The target is a pentapeptide repeat-containing protein from Actinomycetes.

Target sequence: MIDLPGATRKSFAGLDLRHATLDRRFFKLCDFRGADLRGASLRGVSFGGCDLREADLRDTDLSYATFGPVRTHDPSFGRTDVTGALWQGAVLRGVTAEDVVGWPHEAAM

Starting binder sequence: GKTFEELVEEFDEVVDRIYEEGLSEEEADELIQEAMNHLQEVIGDLNDPEVILAAQRIYNTLDAIASSGKSEEEVKREVRELLRFIERRYEASQ

Folding the sequences together gives this model.
């Protein structure tokens, strides 16, 4: 079982994080590109300005998770990007998604 | 682990440093992240949605200091109120 603290500006790209417990963690400007998060517990997690392109979020519990922007002095950063992420089986009760690049309409609500 | 009184003191210090010490954005982010990690350690597996939302408000309040126009006193007051709210719900869940 993987249990990681929240982080800022850290890369988790391509990592095997299946069944990780990341509940209520705050991730700011982190890189999750291609990360395998299948089955992870992500209840109340915050992805602020994170790169989740091609991440595998299938069968995750994302209840009350937040995906959204952060403010930076560099206007080219700050938006969470979920383009190409996989969502089948994800639990999205109470999710907040604001100004998110690539948010699929079938994941809304 | 930390008590809620120790968390209040830690968050007060984080606010003090952000307002008083010309920190870079990265330095401020690291202080905020450390304090939030300690809060998470104290509340553990508590999955109360009201606690989740309150913790998110603490984080957003601190993350917005540079852009909000709020005074140090306002930010400290807001964060303390949210921490006390979290404490009450945590204790009720035990």
């Amino acid at each position: 079982m993987i249990d990681l603290p929240g982080a800022t500006r850290k890369s988790f790209a391509g990592l095997d994080l299946r069944h990780a417990t990341l509940d209520r963690r705050f991730f700011k400007l982190c890189d999750f590109r291609g990360a395998d998060l299948r089955g992870a517990s992500l209840r109340g997690v915050s992805f602020g300005g994170c790169d989740l392109r091609e991440a595998d979020l299938r069968d995750t519990d994302l209840s009350y998770a937040t995906f959204g922007p952060v403010r930076t002095h560099d206007p080219s950063f700050g938006r969470t990007d979920v383009t190409g992420a996989l969502w089948q089986g994800a639990v999205l009760r109470g999710v907040t998604a604001e100004d998110v690049v690539g948010w699929p309409h079938e994941a809304a609500m | 682990g930390k008590t809620f009184e120790e968390l209040v003191e830690e968050f007060d210090e984080v606010v003090d440093r952000i307002y008083e010490e010309g920190l870079s954005e990265e330095e401020a982010d690291e202080l905020i992240q450390e304090a939030m990690n300690h809060l998470q350690e104290v509340i553990g597996d508590l999955n109360d949605p009201e606690v989740i939302l309150a913790a998110q408000r603490i984080y957003n309040t601190l993350d917005a200091i540079a852009s909000s126009g709020k005074s140090e006193e306002e930010v400290k007051r807001e964060v303390r109120e949210l921490l006390r709210f979290i404490e009450r719900r945590y204790e009720a869940s035990q």

All structures and outcomes here are computed, so every statement about binding is a prediction rather than a measurement.

## D45S

The predicted effect of D45S is neutral relative to the parent, the best design so far. This binder loop position only grazes target R24 as either aspartate or serine, so its charge seems dispensable. Binder E30 gains a hydrogen bond to target T8, but the starting design remains the parent.

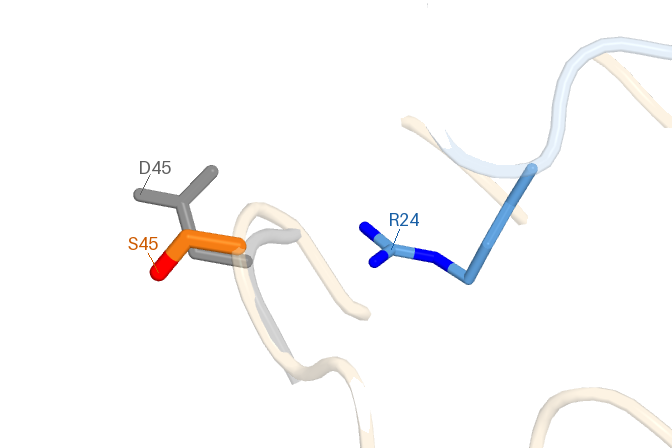
D45S near target R24, with the old side chain gray, the new one orange and target residues blue. Only one of the repeated predictions is pictured each time, with dashes for its possible hydrogen bonds; the text follows the consensus of the predictions, so the two can differ.

## D29N+D45N

For D29N+D45N, the predicted effect is negative. In the binder's second helix, D29 forms salt bridges with target R9 and K28. Uncharged asparagine hydrogen-bonds to K28 but loses R9, while binder position 45 still just brushes target R24. Since D45S was tolerated, the lost charge at 29 is the likelier cause.

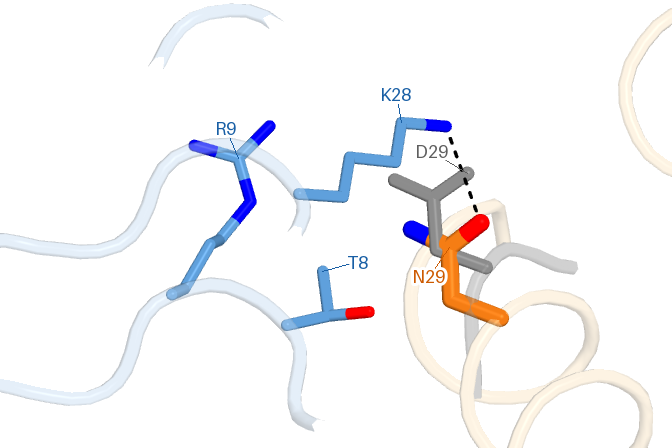
D29N with target T8, R9 and K28.

## E25D

E25D leaves the prediction essentially unchanged. The shorter acid, in the binder's second helix, keeps its hydrogen bond to target H73 and loses touch with target T72, a contact that appears to matter little.

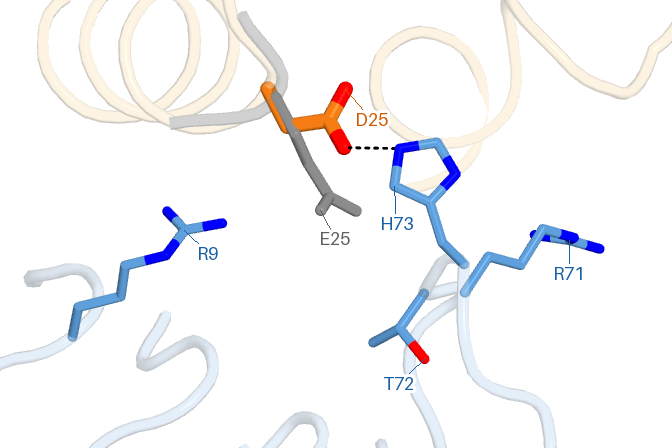
E25D with target R9, R71, T72 and H73.

## Q56R

Q56R has a positive predicted effect. In the binder's third helix, glutamine lies against target F26 and hydrogen-bonds to T66 and the Y64 backbone. Arginine keeps these contacts and adds hydrogen bonds to target S46 and the target G44 backbone. Its length and extra donor groups probably explain the gain. This mutant becomes the parent.

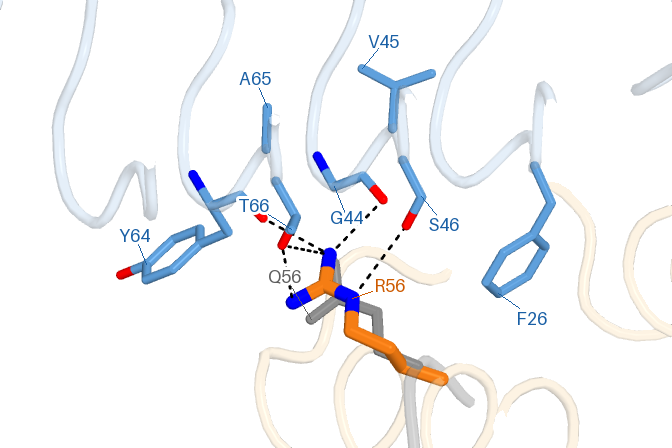
Q56R with target F26, G44, S46, Y64 and T66 among the residues drawn.

## A55M

With A55M, the predicted effect is positive. Alanine in the binder's third helix hardly reaches target F26, whereas methionine rests against both F26 and R24, plausibly filling space beside them. Binder I43 also meets target R24, and binder N47 bonds to target D23, although hydrogen bonds to target R71 and H73 disappear. M55 is carried forward.

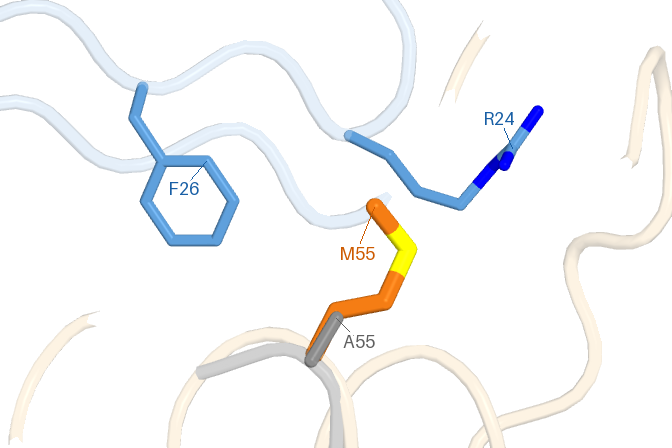
A55M with target R24 and F26.

## Y59M

The predicted effect of Y59M is negative. Both side chains contact target F26 from the binder's third helix, but binder I43 and M55 now lose their packing with target R24, and binder N37 with target P5. The broad, rigid tyrosine ring may seat the binder better than a flexible methionine.

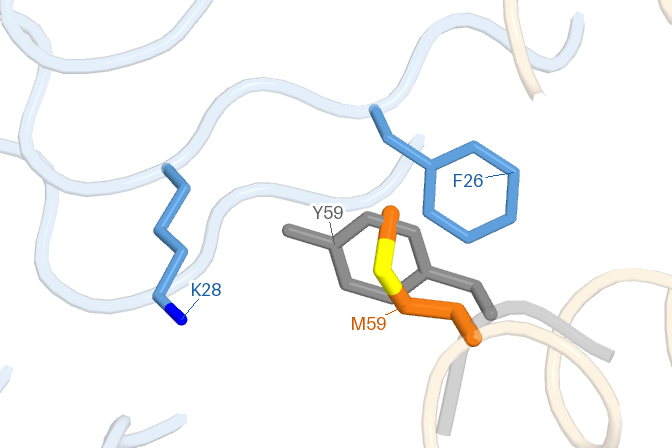
Y59M with target F26 and K28.

## A66P

A66P is neutral in the prediction. Neither residue makes a lasting target contact from this spot in the binder's third helix. Proline usually strains a helix, so a neutral interface prediction should not be read as evidence of a stable fold.

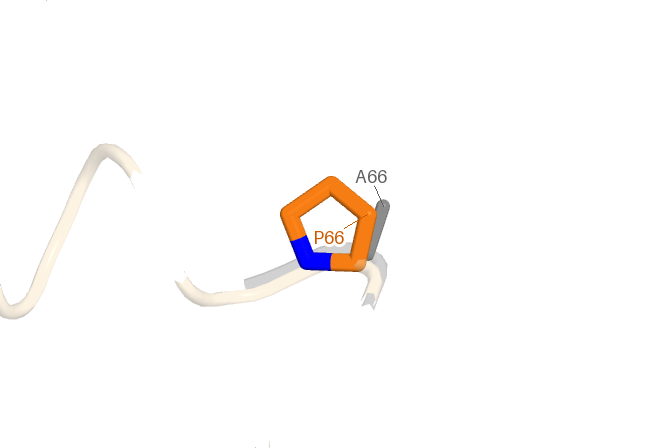
A66P, with no target residue close enough to be drawn.

## Q33E+L46M

Together, Q33E+L46M have a negative predicted effect. Binder Q33, in the second helix, hydrogen-bonds to the target F26 backbone. Glutamate, lacking the amide donor, bonds to target T8 instead. Binder loop residue 46 keeps its backbone bond to target R24, while binder Q40 loses its bond to the target D23 backbone. Either substitution could be responsible.

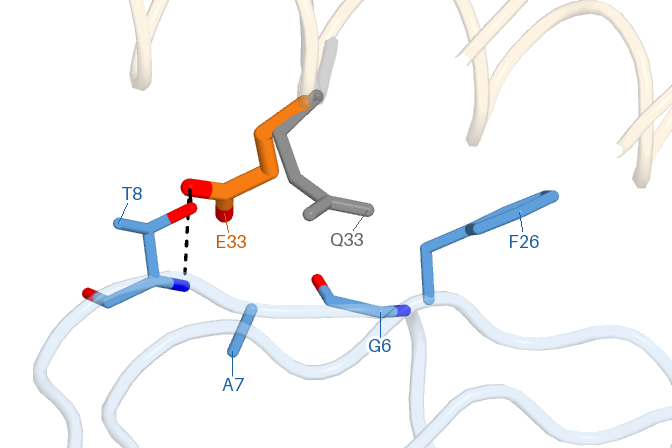
Q33E with target G6, A7, T8 and F26.

## D29Q+I52V

The predicted effect of D29Q+I52V is strongly negative. Glutamine at binder position 29 hydrogen-bonds to target T8 but forfeits the salt bridges with R9 and K28. In the third helix, the smaller valine loses isoleucine's contact with target Y64. Binder Q40 and N47 also lose hydrogen bonds around target D23 and R24. A second setback on neutralizing D29 implicates its charge, though valine may contribute.

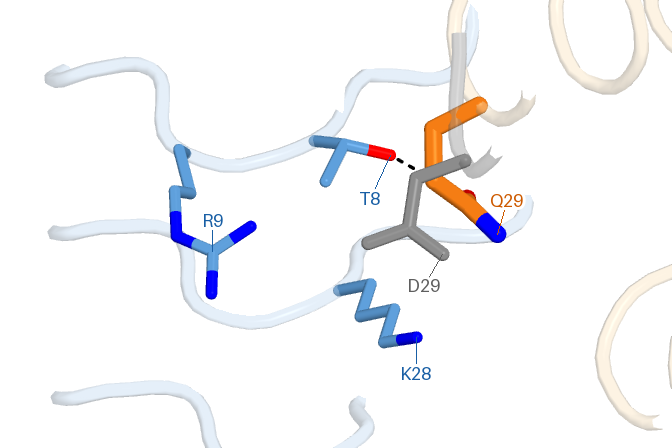
D29Q with target T8, R9 and K28.

## G44A

G44A makes no appreciable predicted difference. This binder loop residue hydrogen-bonds to target R24 through its backbone, which alanine does equally. Neighboring binder I43 trades its packing with R24 for a backbone hydrogen bond.

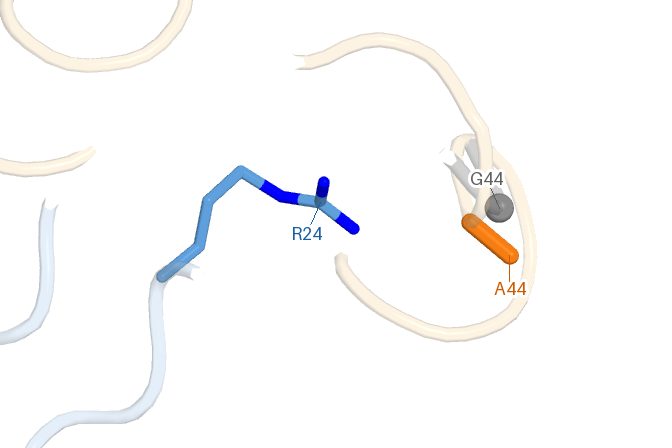
Binder G44A beside target R24.

## L46A

For L46A, the predicted effect is negative. The binder loop's backbone bond to target R24 survives, and binder Q40 loses its bond to the target D23 backbone. The direct contacts explain little. Leucine may support the loop's shape, which would also fit the decline in the mutant containing L46M.

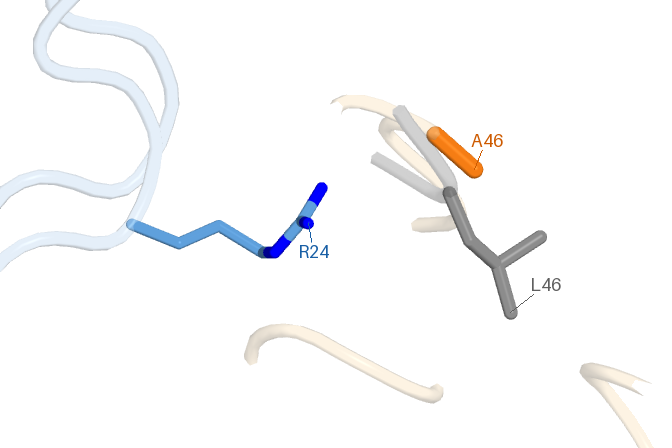
L46A beside target R24.

## M55K

M55K produces a large negative predicted effect. Lysine still touches target F26, but replaces methionine's packing against target R24 with a hydrogen bond to its backbone. Binder Q40 loses its bonds to target D23 and R24, and a new salt bridge from binder D45 to target R25 does not rescue the mutant. A positive charge probably sits poorly in this greasy spot beside an arginine.

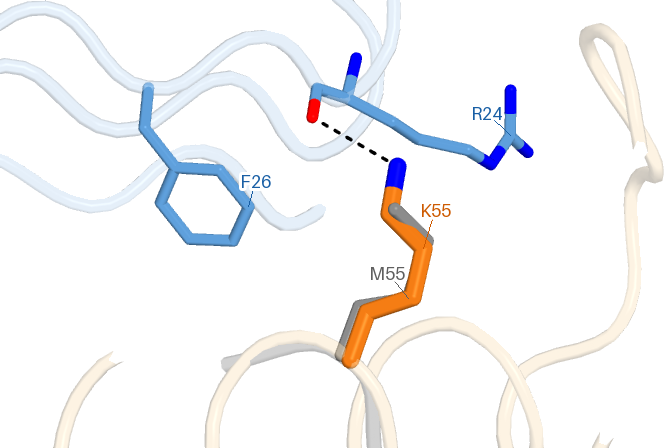
M55K with target R24 and F26.

## Q33I+L53F

The pair Q33I+L53F has a positive predicted effect. Isoleucine at binder position 33 gives up the hydrogen bond to the target F26 backbone and lies along target G6, A7 and T8. In the third helix, phenylalanine reaches target Y64, where leucine made no consistent target contact. Added nonpolar contact may outweigh the lost hydrogen bonds, which include those of binder Q40. This mutant alone cannot apportion the credit, and both substitutions pass into the new parent.

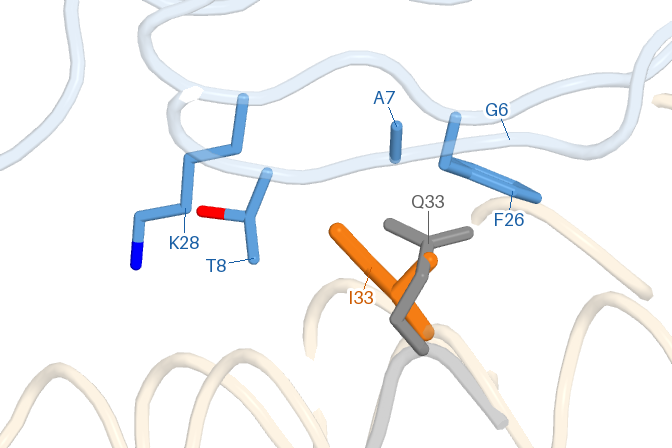
Q33I with target G6, A7, T8, F26 and K28.

## I52L

The predicted effect of I52L is neutral. Leucine at this binder position keeps contact with target R24 and G44 but loses Y64. Binder N47 loses its hydrogen bonds to target D23 and R24, while binder Q40 regains one to R24. Similar losses accompanied D29Q+I52V, so their harmlessness here points further toward D29 in that mutant.

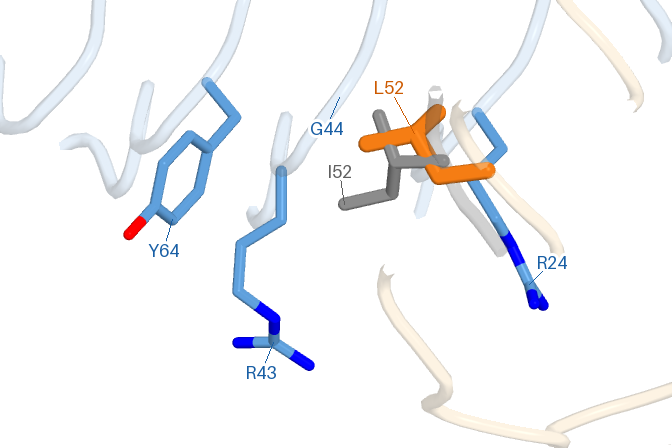
I52L with target R24, R43, G44 and Y64.

## N47D

N47D brings no real change in the prediction. Asparagine in the binder loop hydrogen-bonds to target D23 and R24, and to R43 through its own backbone. Aspartate exchanges these for a salt bridge with R43, and binder Q40 bonds to target R24. The trade appears roughly even.

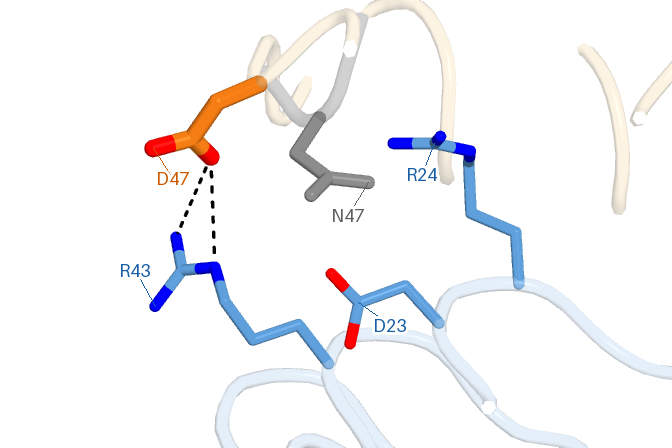
N47D with target D23, R24 and R43.

## Q40N+A66P

For Q40N+A66P, the predicted effect is neutral. In the binder's second helix, Q40 leans on target R25, whereas the shorter asparagine hydrogen-bonds to the side chain and backbone of R24. Binder P66 again stays clear of the target. Extra hydrogen bonds need not improve a design.

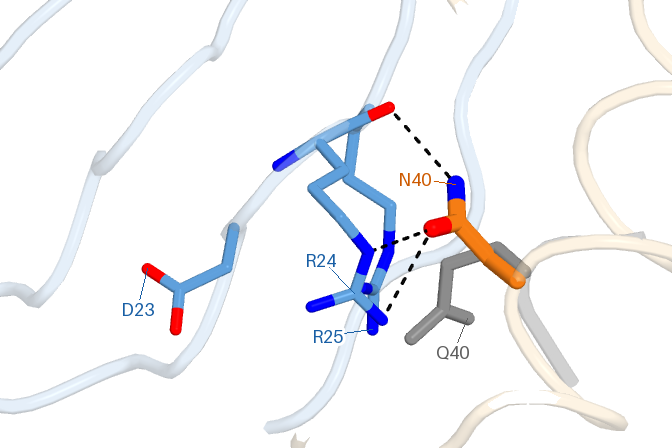
Q40N with target D23, R24 and R25.

## Q40E

Q40E leaves the predicted binding about where it was. Glutamate keeps the contact with target R25 and forms salt bridges with both R24 and R25. The contacts do not explain the lack of gain, though the cost of stripping water from charged groups may offset the attraction.

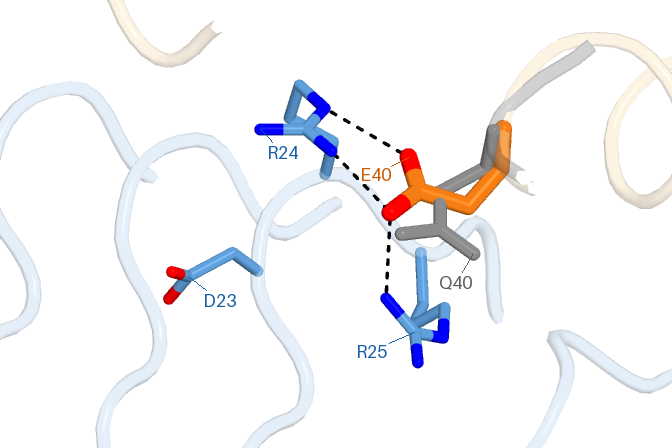
Q40E with target D23, R24 and R25.

## I33S

The predicted effect of I33S is neutral. Serine only skims target G6, A7 and T8, while binder E30 and Q40 gain hydrogen bonds to target T8 and R24, respectively. Because isoleucine can be removed without evident cost, F53 is the likelier source of the gain from Q33I+L53F.

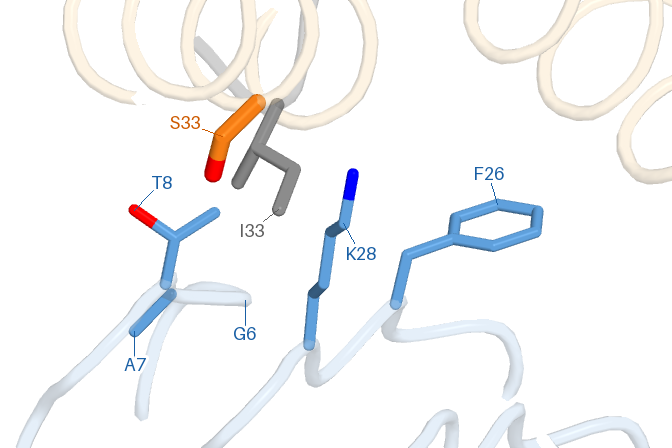
I33S with target G6, A7, T8, F26 and K28.

## The overall best design

The best design carries Q33I+L53F+A55M+Q56R. It is predicted to be far better than the start, and its interface is modelled with confidence.

Final binder sequence: GKTFEELVEEFDEVVDRIYEEGLSEEEADELIIEAMNHLQEVIGDLNDPEVIFAMRRIYNTLDAIASSGKSEEEVKREVRELLRFIERRYEASQ

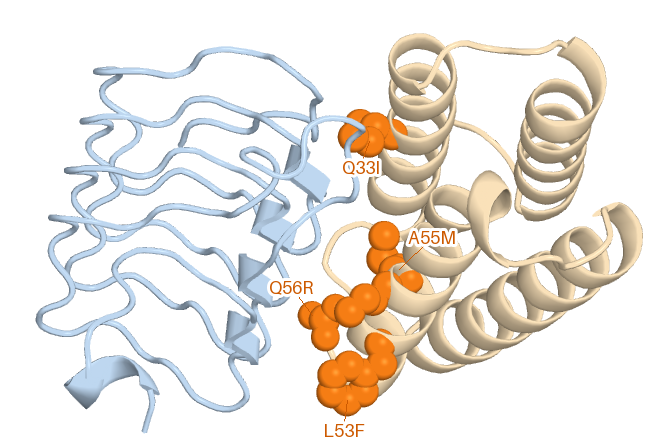
The whole final complex, with the target pale blue, the binder pale orange and side chains that differ from the start as orange spheres.

## What the target wants

The predictions favor a binder whose third helix covers target R24, F26 and Y64. They prefer a long, uncharged, nonpolar side chain such as methionine at binder position 55, tyrosine over methionine at 59, and probably an aromatic ring at 53. At 56 they favor arginine, whose reach and hydrogen-bond donors suit the polar groups around target Y64 and T66.

In the binder's second helix, the predictions favor an acid at 29, facing target R9 and K28. Binder D63 also pairs with K28, though it was never varied. The binder loop holds target R24 through the backbones of residues 44 and 46, and does best with leucine kept at 46.

Binder positions 25, 33, 40, 44, 45, 47, 52 and 66 each tolerate at least one alternative, and new salt bridges from 40 or 47 bring no predicted gain. The changes to avoid are lysine at 55, trimming L46, swapping Y59 for methionine and, most likely, neutralizing D29.